The target is the bacterial response regulator MprA.

Target sequence: MKELARTKVLLIDDDPLFLRSMGNTFEEMGFDVITAGDGVEGLKAYLDNRPDVVITDLIMPRMGGVSTCMEITRRASSEHQPIIILMTSMFHGSPHEHELPEMGAKVHIPKSTPPFDVVIIVEQLLERARSTESGS

Starting minibinder sequence: SVSPEVKREFEARAERISRIIGPRIFNKIVGYFERQGEISNRDMIRMLKFLERVMYRRADKAKTEEKRKEIEELIEEVSALREEVSRDLAEEEQ

The two are predicted to dock like this:
Amino acid sequence: MKELARTKVLLIDDDPLFLRSMGNTFEEMGFDVITAGDGVEGLKAYLDNRPDVVITDLIMPRMGGVSTCMEITRRASSEHQPIIILMTSMFHGSPHEHELPEMGAKVHIPKSTPPFDVVIIVEQLLERARSTESGS
Amino acid sequence: SVSPEVKREFEARAERISRIIGPRIFNKIVGYFERQGEISNRDMIRMLKFLERVMYRRADKAKTEEKRKEIEELIEEVSALREEVSRDLAEEEQ
């Protein structure tokens, strides 16, 4: 039996309905999904699983998505950096965006984005990242 | 753009793929890659990779060895088509 190397996606959000809906969509599309309910759990899940993609809510109580992304970026291997996607329900003029310049490939996505569209964005970002790595 | 032969080979397998992954999911994937009209060789390769990944998940969860083998055979057929399209793309880019 041939086993497939599957892309792992870590979803970090304190809304369990969001995690279930997004997670089910990614699983249906062939991804392995890991979920975490806050930034502390998210960082631990990252270290334990080393996912290829991290999708996190930007605004969370106690430890927000910015701090979580910075810690993940510091802990990521120089040879393999995860793609980080920041989701927000705040679309208008948030100053948080200018504080994230060193996080590899990143995209700010509205939290209202349909899950299938998020999967497509992830697929496109993964293709771009793999092309860049092979060109080295 | 994709050759008529590649289109025919994809269409010949489309019903089997759709049955395995679900018509709604199949239609969403195909619709996404074809929404600009004609599909490029590059977009066909991306679509076939995506379909292969979904089919691999279905094979991994198949209830019988016979069903798993059926899905794996289709994956091999789709992979072979993707390799053909990859050669066509390489010829376009010289």

All structures and outcomes here are computed rather than measured, so real binding may differ.

## Step 1: D60E

What happens when Asp60, in the binder's helix 3, is lengthened to glutamate?

Prediction: D60E ranks about level with the starting design, which remains the baseline. Either acid forms a salt bridge with target Arg6, so the extra reach appears to add little.

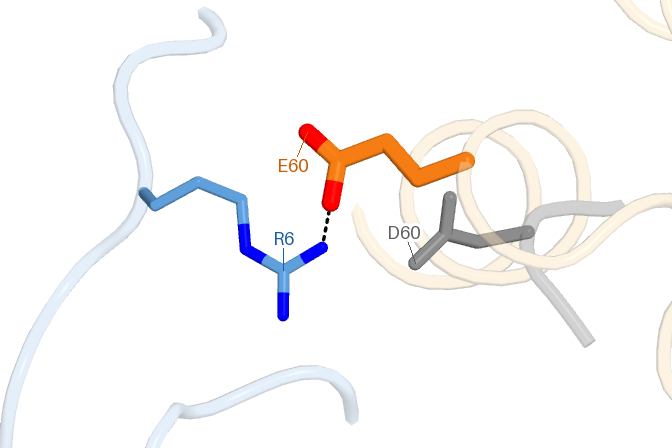
D60E beside target Arg6, with the old side chain in gray, the new one in orange and target residues in blue. Each close-up shows one of several predicted models, with close polar atoms joined by dashes; the text follows the consensus of the predictions, so the two can differ.

## Step 2: F50A

How does the binder fare with Phe50, in helix 3, trimmed to alanine?

Prediction: F50A is tolerated in the calculation, and the baseline stands. Phenylalanine rests against target Met29, Val119 and Ile120, whereas alanine only grazes Glu123. The binder shifts, bringing its Ile29 onto target Met29 and its Tyr32 onto target Phe116, which may offset the loss.

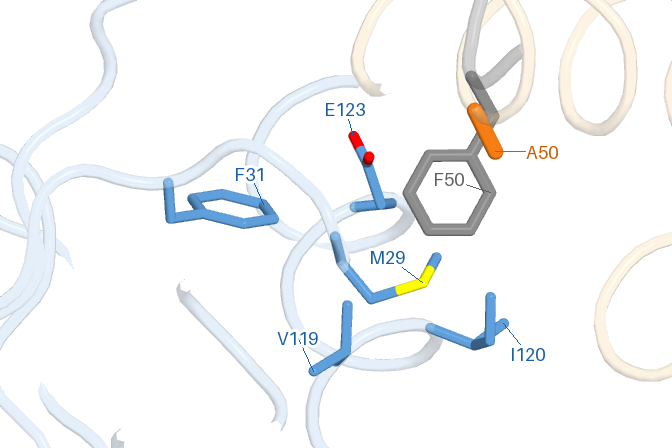
F50A with target Met29, Phe31, Val119, Ile120 and Glu123.

## Step 3: F50D

What if binder Phe50 becomes aspartate?

Prediction: F50D is strongly disfavored by the calculation and is dropped. The variant cannot be placed reliably on the target. Burying a charge among target Met29, Val119 and Ile120, near acidic Glu123, probably carries a cost that neutral alanine avoids.

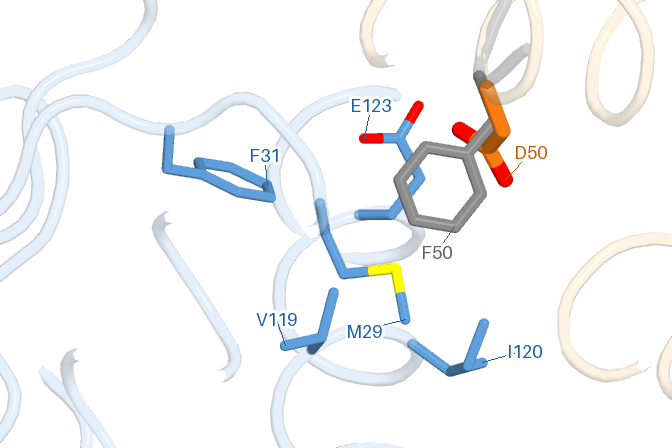
F50D laid onto the baseline pose, with target Met29, Val119, Ile120 and Glu123.

## Step 4: F50M

How does methionine compare with the binder's Phe50?

Prediction: F50M is predicted to improve binding greatly and becomes the baseline. In a shifted pose, Met50 lies against target Phe116, Ile120 and Glu123, and binder Arg46 replaces Lys49 in a salt bridge to target Glu127. Binder Ile29 and Tyr32 gain the same contacts as with alanine, so the advantage may come from a flexible, nonpolar chain that permits a shift while still filling the space.

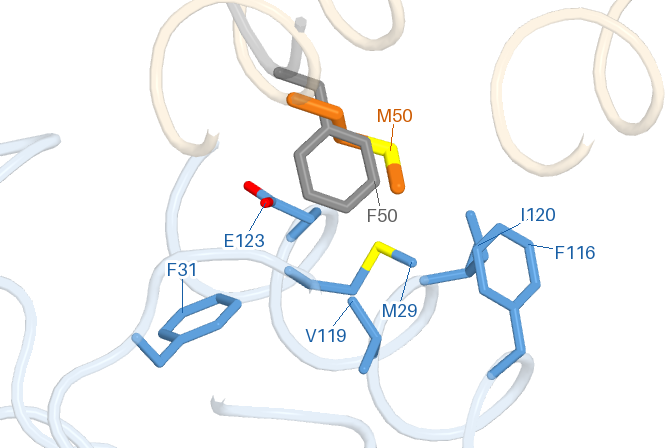
F50M among target Met29, Phe116, Val119, Ile120 and Glu123.

## Step 5: R82M

What follows from replacing Arg82, in the binder's helix 4, with methionine?

Prediction: R82M ranks neither higher nor lower and is not kept. Arginine only brushes target Met1 and Leu4, and methionine finds no lasting partner, suggesting a peripheral position.

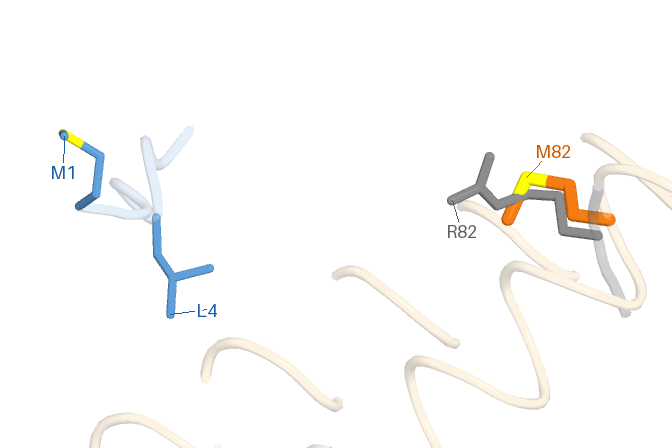
R82M with target Met1 and Leu4.

## Step 6: K49R

Does it matter if Lys49, in the binder's helix 3, becomes arginine?

Prediction: K49R is favored by the calculation and joins the baseline. Lysine skims target Leu4 and Glu127, while arginine sits near target Arg130, a like charge. That does not explain the gain, though a new salt bridge from binder Lys28 to target Glu28 may contribute.

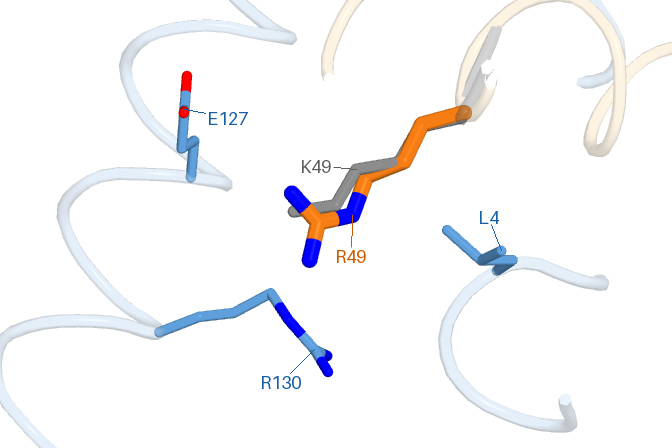
K49R with target Leu4, Glu127 and Arg130.

## Step 7: R49W

What does tryptophan do in place of the binder's new Arg49?

Prediction: R49W ranks lower, so arginine stays. The ring removes the like-charge pairing and leans on target Leu4 and Arg130. However, binder Lys28 loses its bridge to target Glu28 and binder Tyr56 leaves target Leu4, losses that may outweigh the new packing.

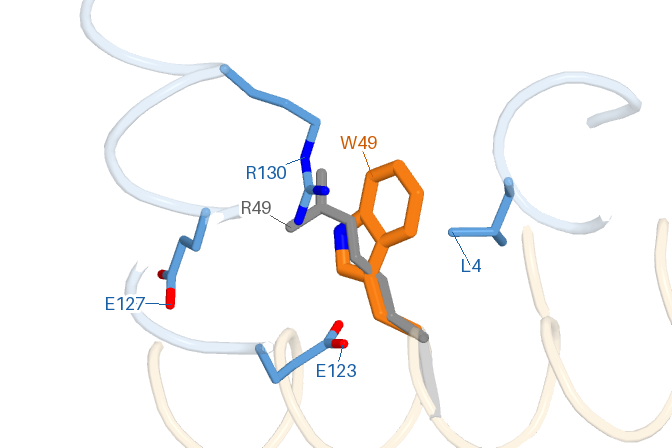
R49W with target Leu4, Glu123, Glu127 and Arg130.

## Step 8: Y56R

What if Tyr56, in the binder's helix 3, is exchanged for arginine?

Prediction: Y56R is predicted to be tolerated, leaving the baseline as it is. Tyrosine covers target Met1, Leu4 and Ala5, while arginine makes no consistent contact. Packing at this spot seems dispensable.

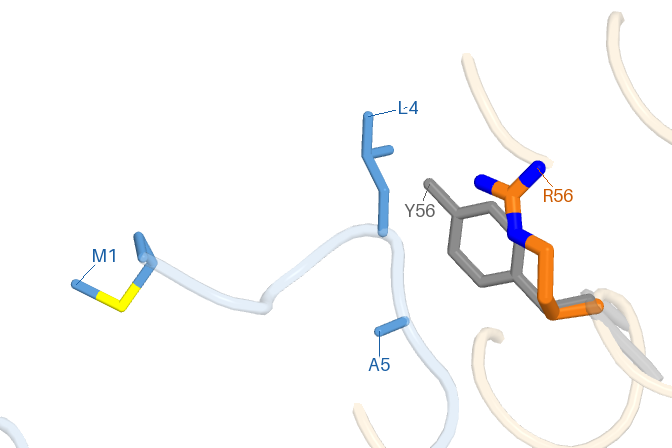
Y56R with target Met1, Leu4 and Ala5.

## Step 9: F33N

How does asparagine fare in place of Phe33, in the binder's helix 2?

Prediction: F33N is predicted to impair binding and is set aside. The small polar side chain gives up the ring's contact with target Ile120, and binder Ile29 comes off target Phe116. The ring probably helps hold this hydrophobic cluster together.

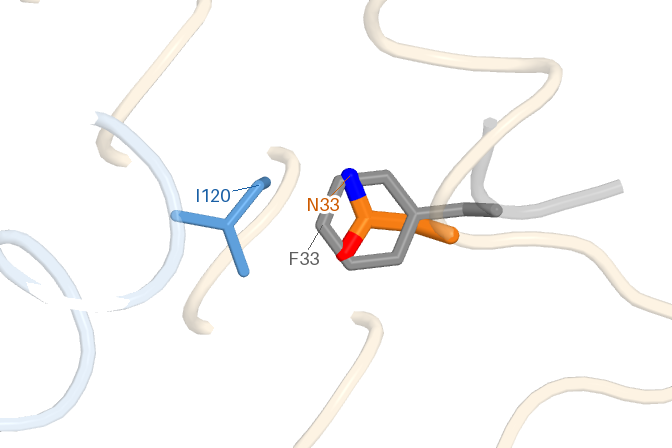
F33N with target Ile120.

## Step 10: K28W

What is the effect of turning Lys28, in the binder's helix 2, into tryptophan?

Prediction: K28W is disfavored by the calculation, and lysine is retained. Lysine both lies along target Phe116 and pairs with Glu28. Tryptophan meets target Thr25, Met29 and Phe116, but this broader packing apparently does not make up for the missing charge.

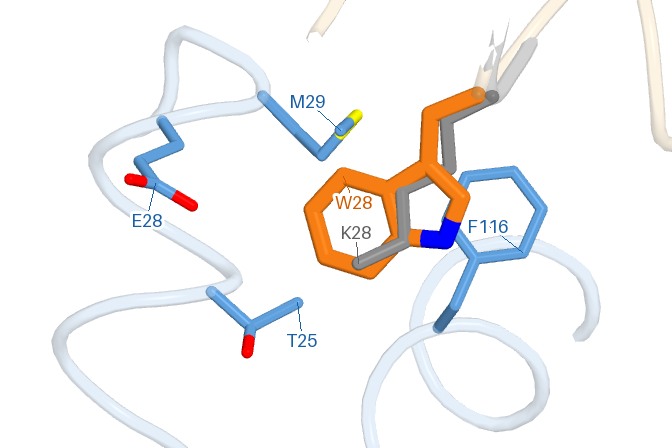
K28W with target Thr25, Glu28, Met29 and Phe116.

## Step 11: I25T

What happens when Ile25, in the binder's helix 2, becomes threonine?

Prediction: I25T ranks about the same and is not carried forward. Both side chains touch target Glu28, and threonine adds a hydrogen bond to it. Binder Arg24 loses its salt bridge to that same glutamate, so the effects may cancel.

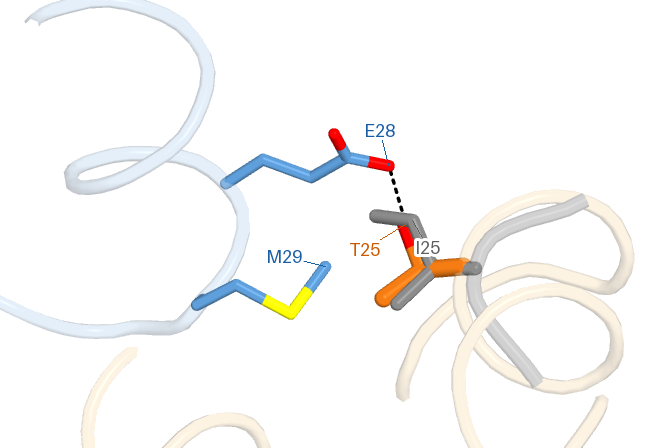
I25T with target Glu28 and Met29.

## Step 12: R53E

How does the binder respond when Arg53, in helix 3, is switched to glutamate?

Prediction: R53E is predicted to be highly damaging, and the baseline holds. Arginine hydrogen-bonds to target Thr7 and the Leu4 backbone, rests on Gly30 and Phe31, and forms a salt bridge with Glu123. No dependable pose emerges for glutamate, which is shorter and would probably be repelled by target Glu123.

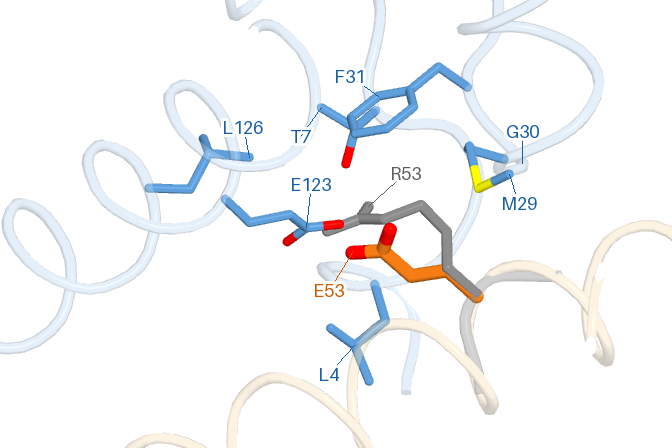
R53E laid onto the baseline pose, with target Leu4, Thr7, Gly30, Phe31 and Glu123.

## Step 13: V54H

What if histidine replaces Val54, in the binder's helix 3?

Prediction: V54H ranks far lower and is discarded. Valine sits against target Met29, whereas the variant's placement is uncertain. A larger, more polar ring may fit poorly against that methionine.

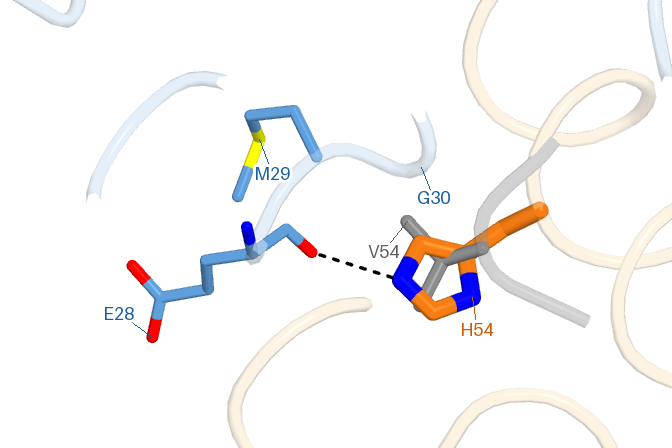
V54H with target Glu28, Met29 and Gly30.

## Step 14: R46V

How does valine compare with Arg46, in the binder's helix 3?

Prediction: R46V is predicted to be advantageous and enters the baseline. Valine gives up the salt bridge to target Glu127 but nestles against Glu123, Gln124 and Glu127. Binder Ile25 now reaches target Met29, binder Ile45 meets Glu127, and binder Arg49 pairs with target Glu3. These gains may outweigh both that lost bridge and another, from binder Lys28 to target Glu28.

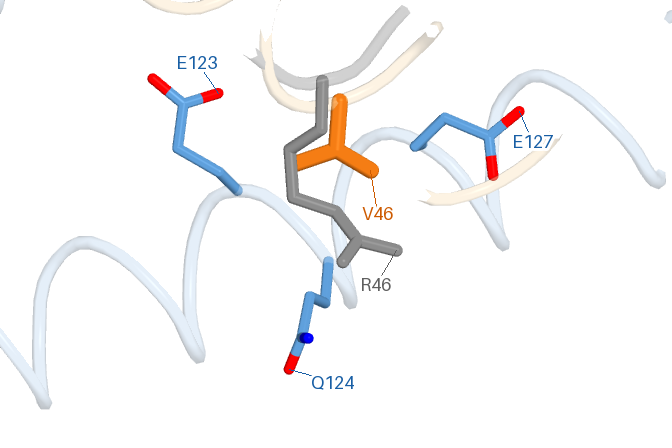
R46V with target Glu123, Gln124 and Glu127.

## Step 15: F33L

What does leucine do in place of binder Phe33?

Prediction: F33L ranks lower, so phenylalanine remains. Like asparagine, leucine fails to keep hold of target Ile120, and some of the contacts gained with R46V disappear. Nonpolar character alone seems insufficient without the ring's reach.

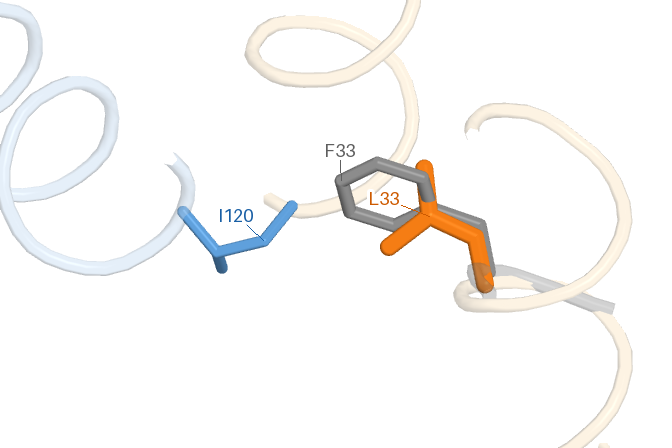
F33L with target Ile120.

## Step 16: R53F

What happens when binder Arg53 becomes phenylalanine?

Prediction: R53F is predicted to impair binding severely and is not adopted. Arginine's hydrogen bonds and salt bridge give way to glancing contacts with target Ala5, Thr7, Met29, Gly30 and Glu123. Together with R53E, this suggests that the site needs a long, positive hydrogen-bond donor.

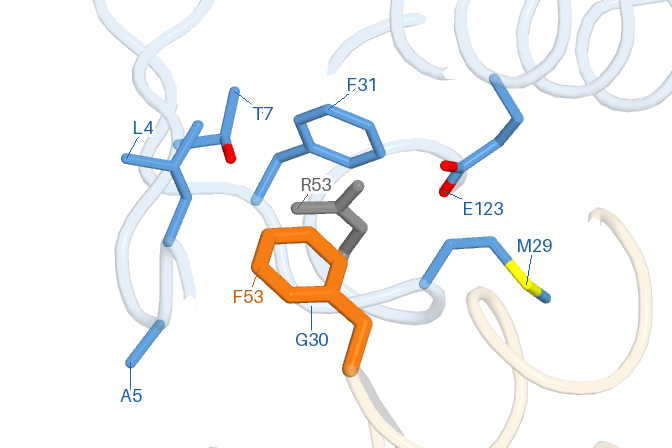
R53F with target Leu4, Ala5, Thr7, Met29, Gly30, Phe31 and Glu123.

## The final design

The best design carries R46V, K49R and F50M. It ranks far higher than the start, and its interface is predicted with confidence.

Final sequence: SVSPEVKREFEARAERISRIIGPRIFNKIVGYFERQGEISNRDMIVMLRMLERVMYRRADKAKTEEKRKEIEELIEEVSALREEVSRDLAEEEQ

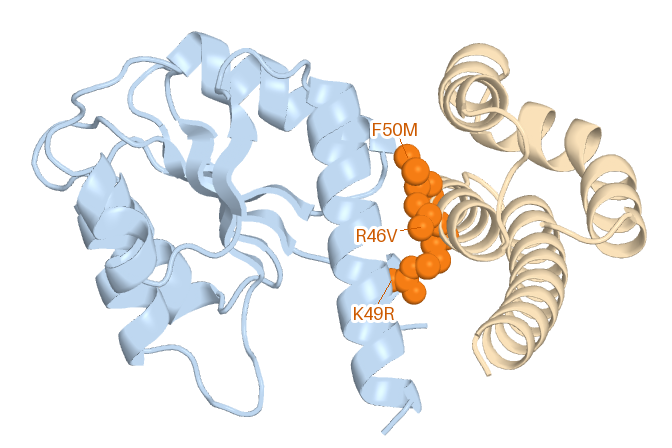
The whole final complex, with the target in pale blue, the binder in pale orange and side chains that differ from the start as orange spheres.

## What MprA wants from a binder

The predictions favor nonpolar cover for target Met29, Phe116 and Ile120, supplied by binder helices 2 and 3. That means flexible methionine at position 50, an aromatic ring at 33 and compact valine at 54. Binder Ile29 and Tyr32 share this surface but were not varied.

Around that core, the calculation prefers binder Arg53, linking target Leu4, Thr7 and Glu123. It also favors valine over arginine at binder position 46, arginine at 49 and lysine at 28. Positions 25, 56, 60 and 82 each tolerate the one change tried.

The changes to avoid most, according to the predictions, are an acid at 50, loss of arginine at 53 and histidine at 54. Smaller side chains at 33 and tryptophan at 28 or 49 are also disfavored, even where the tryptophan adds packing.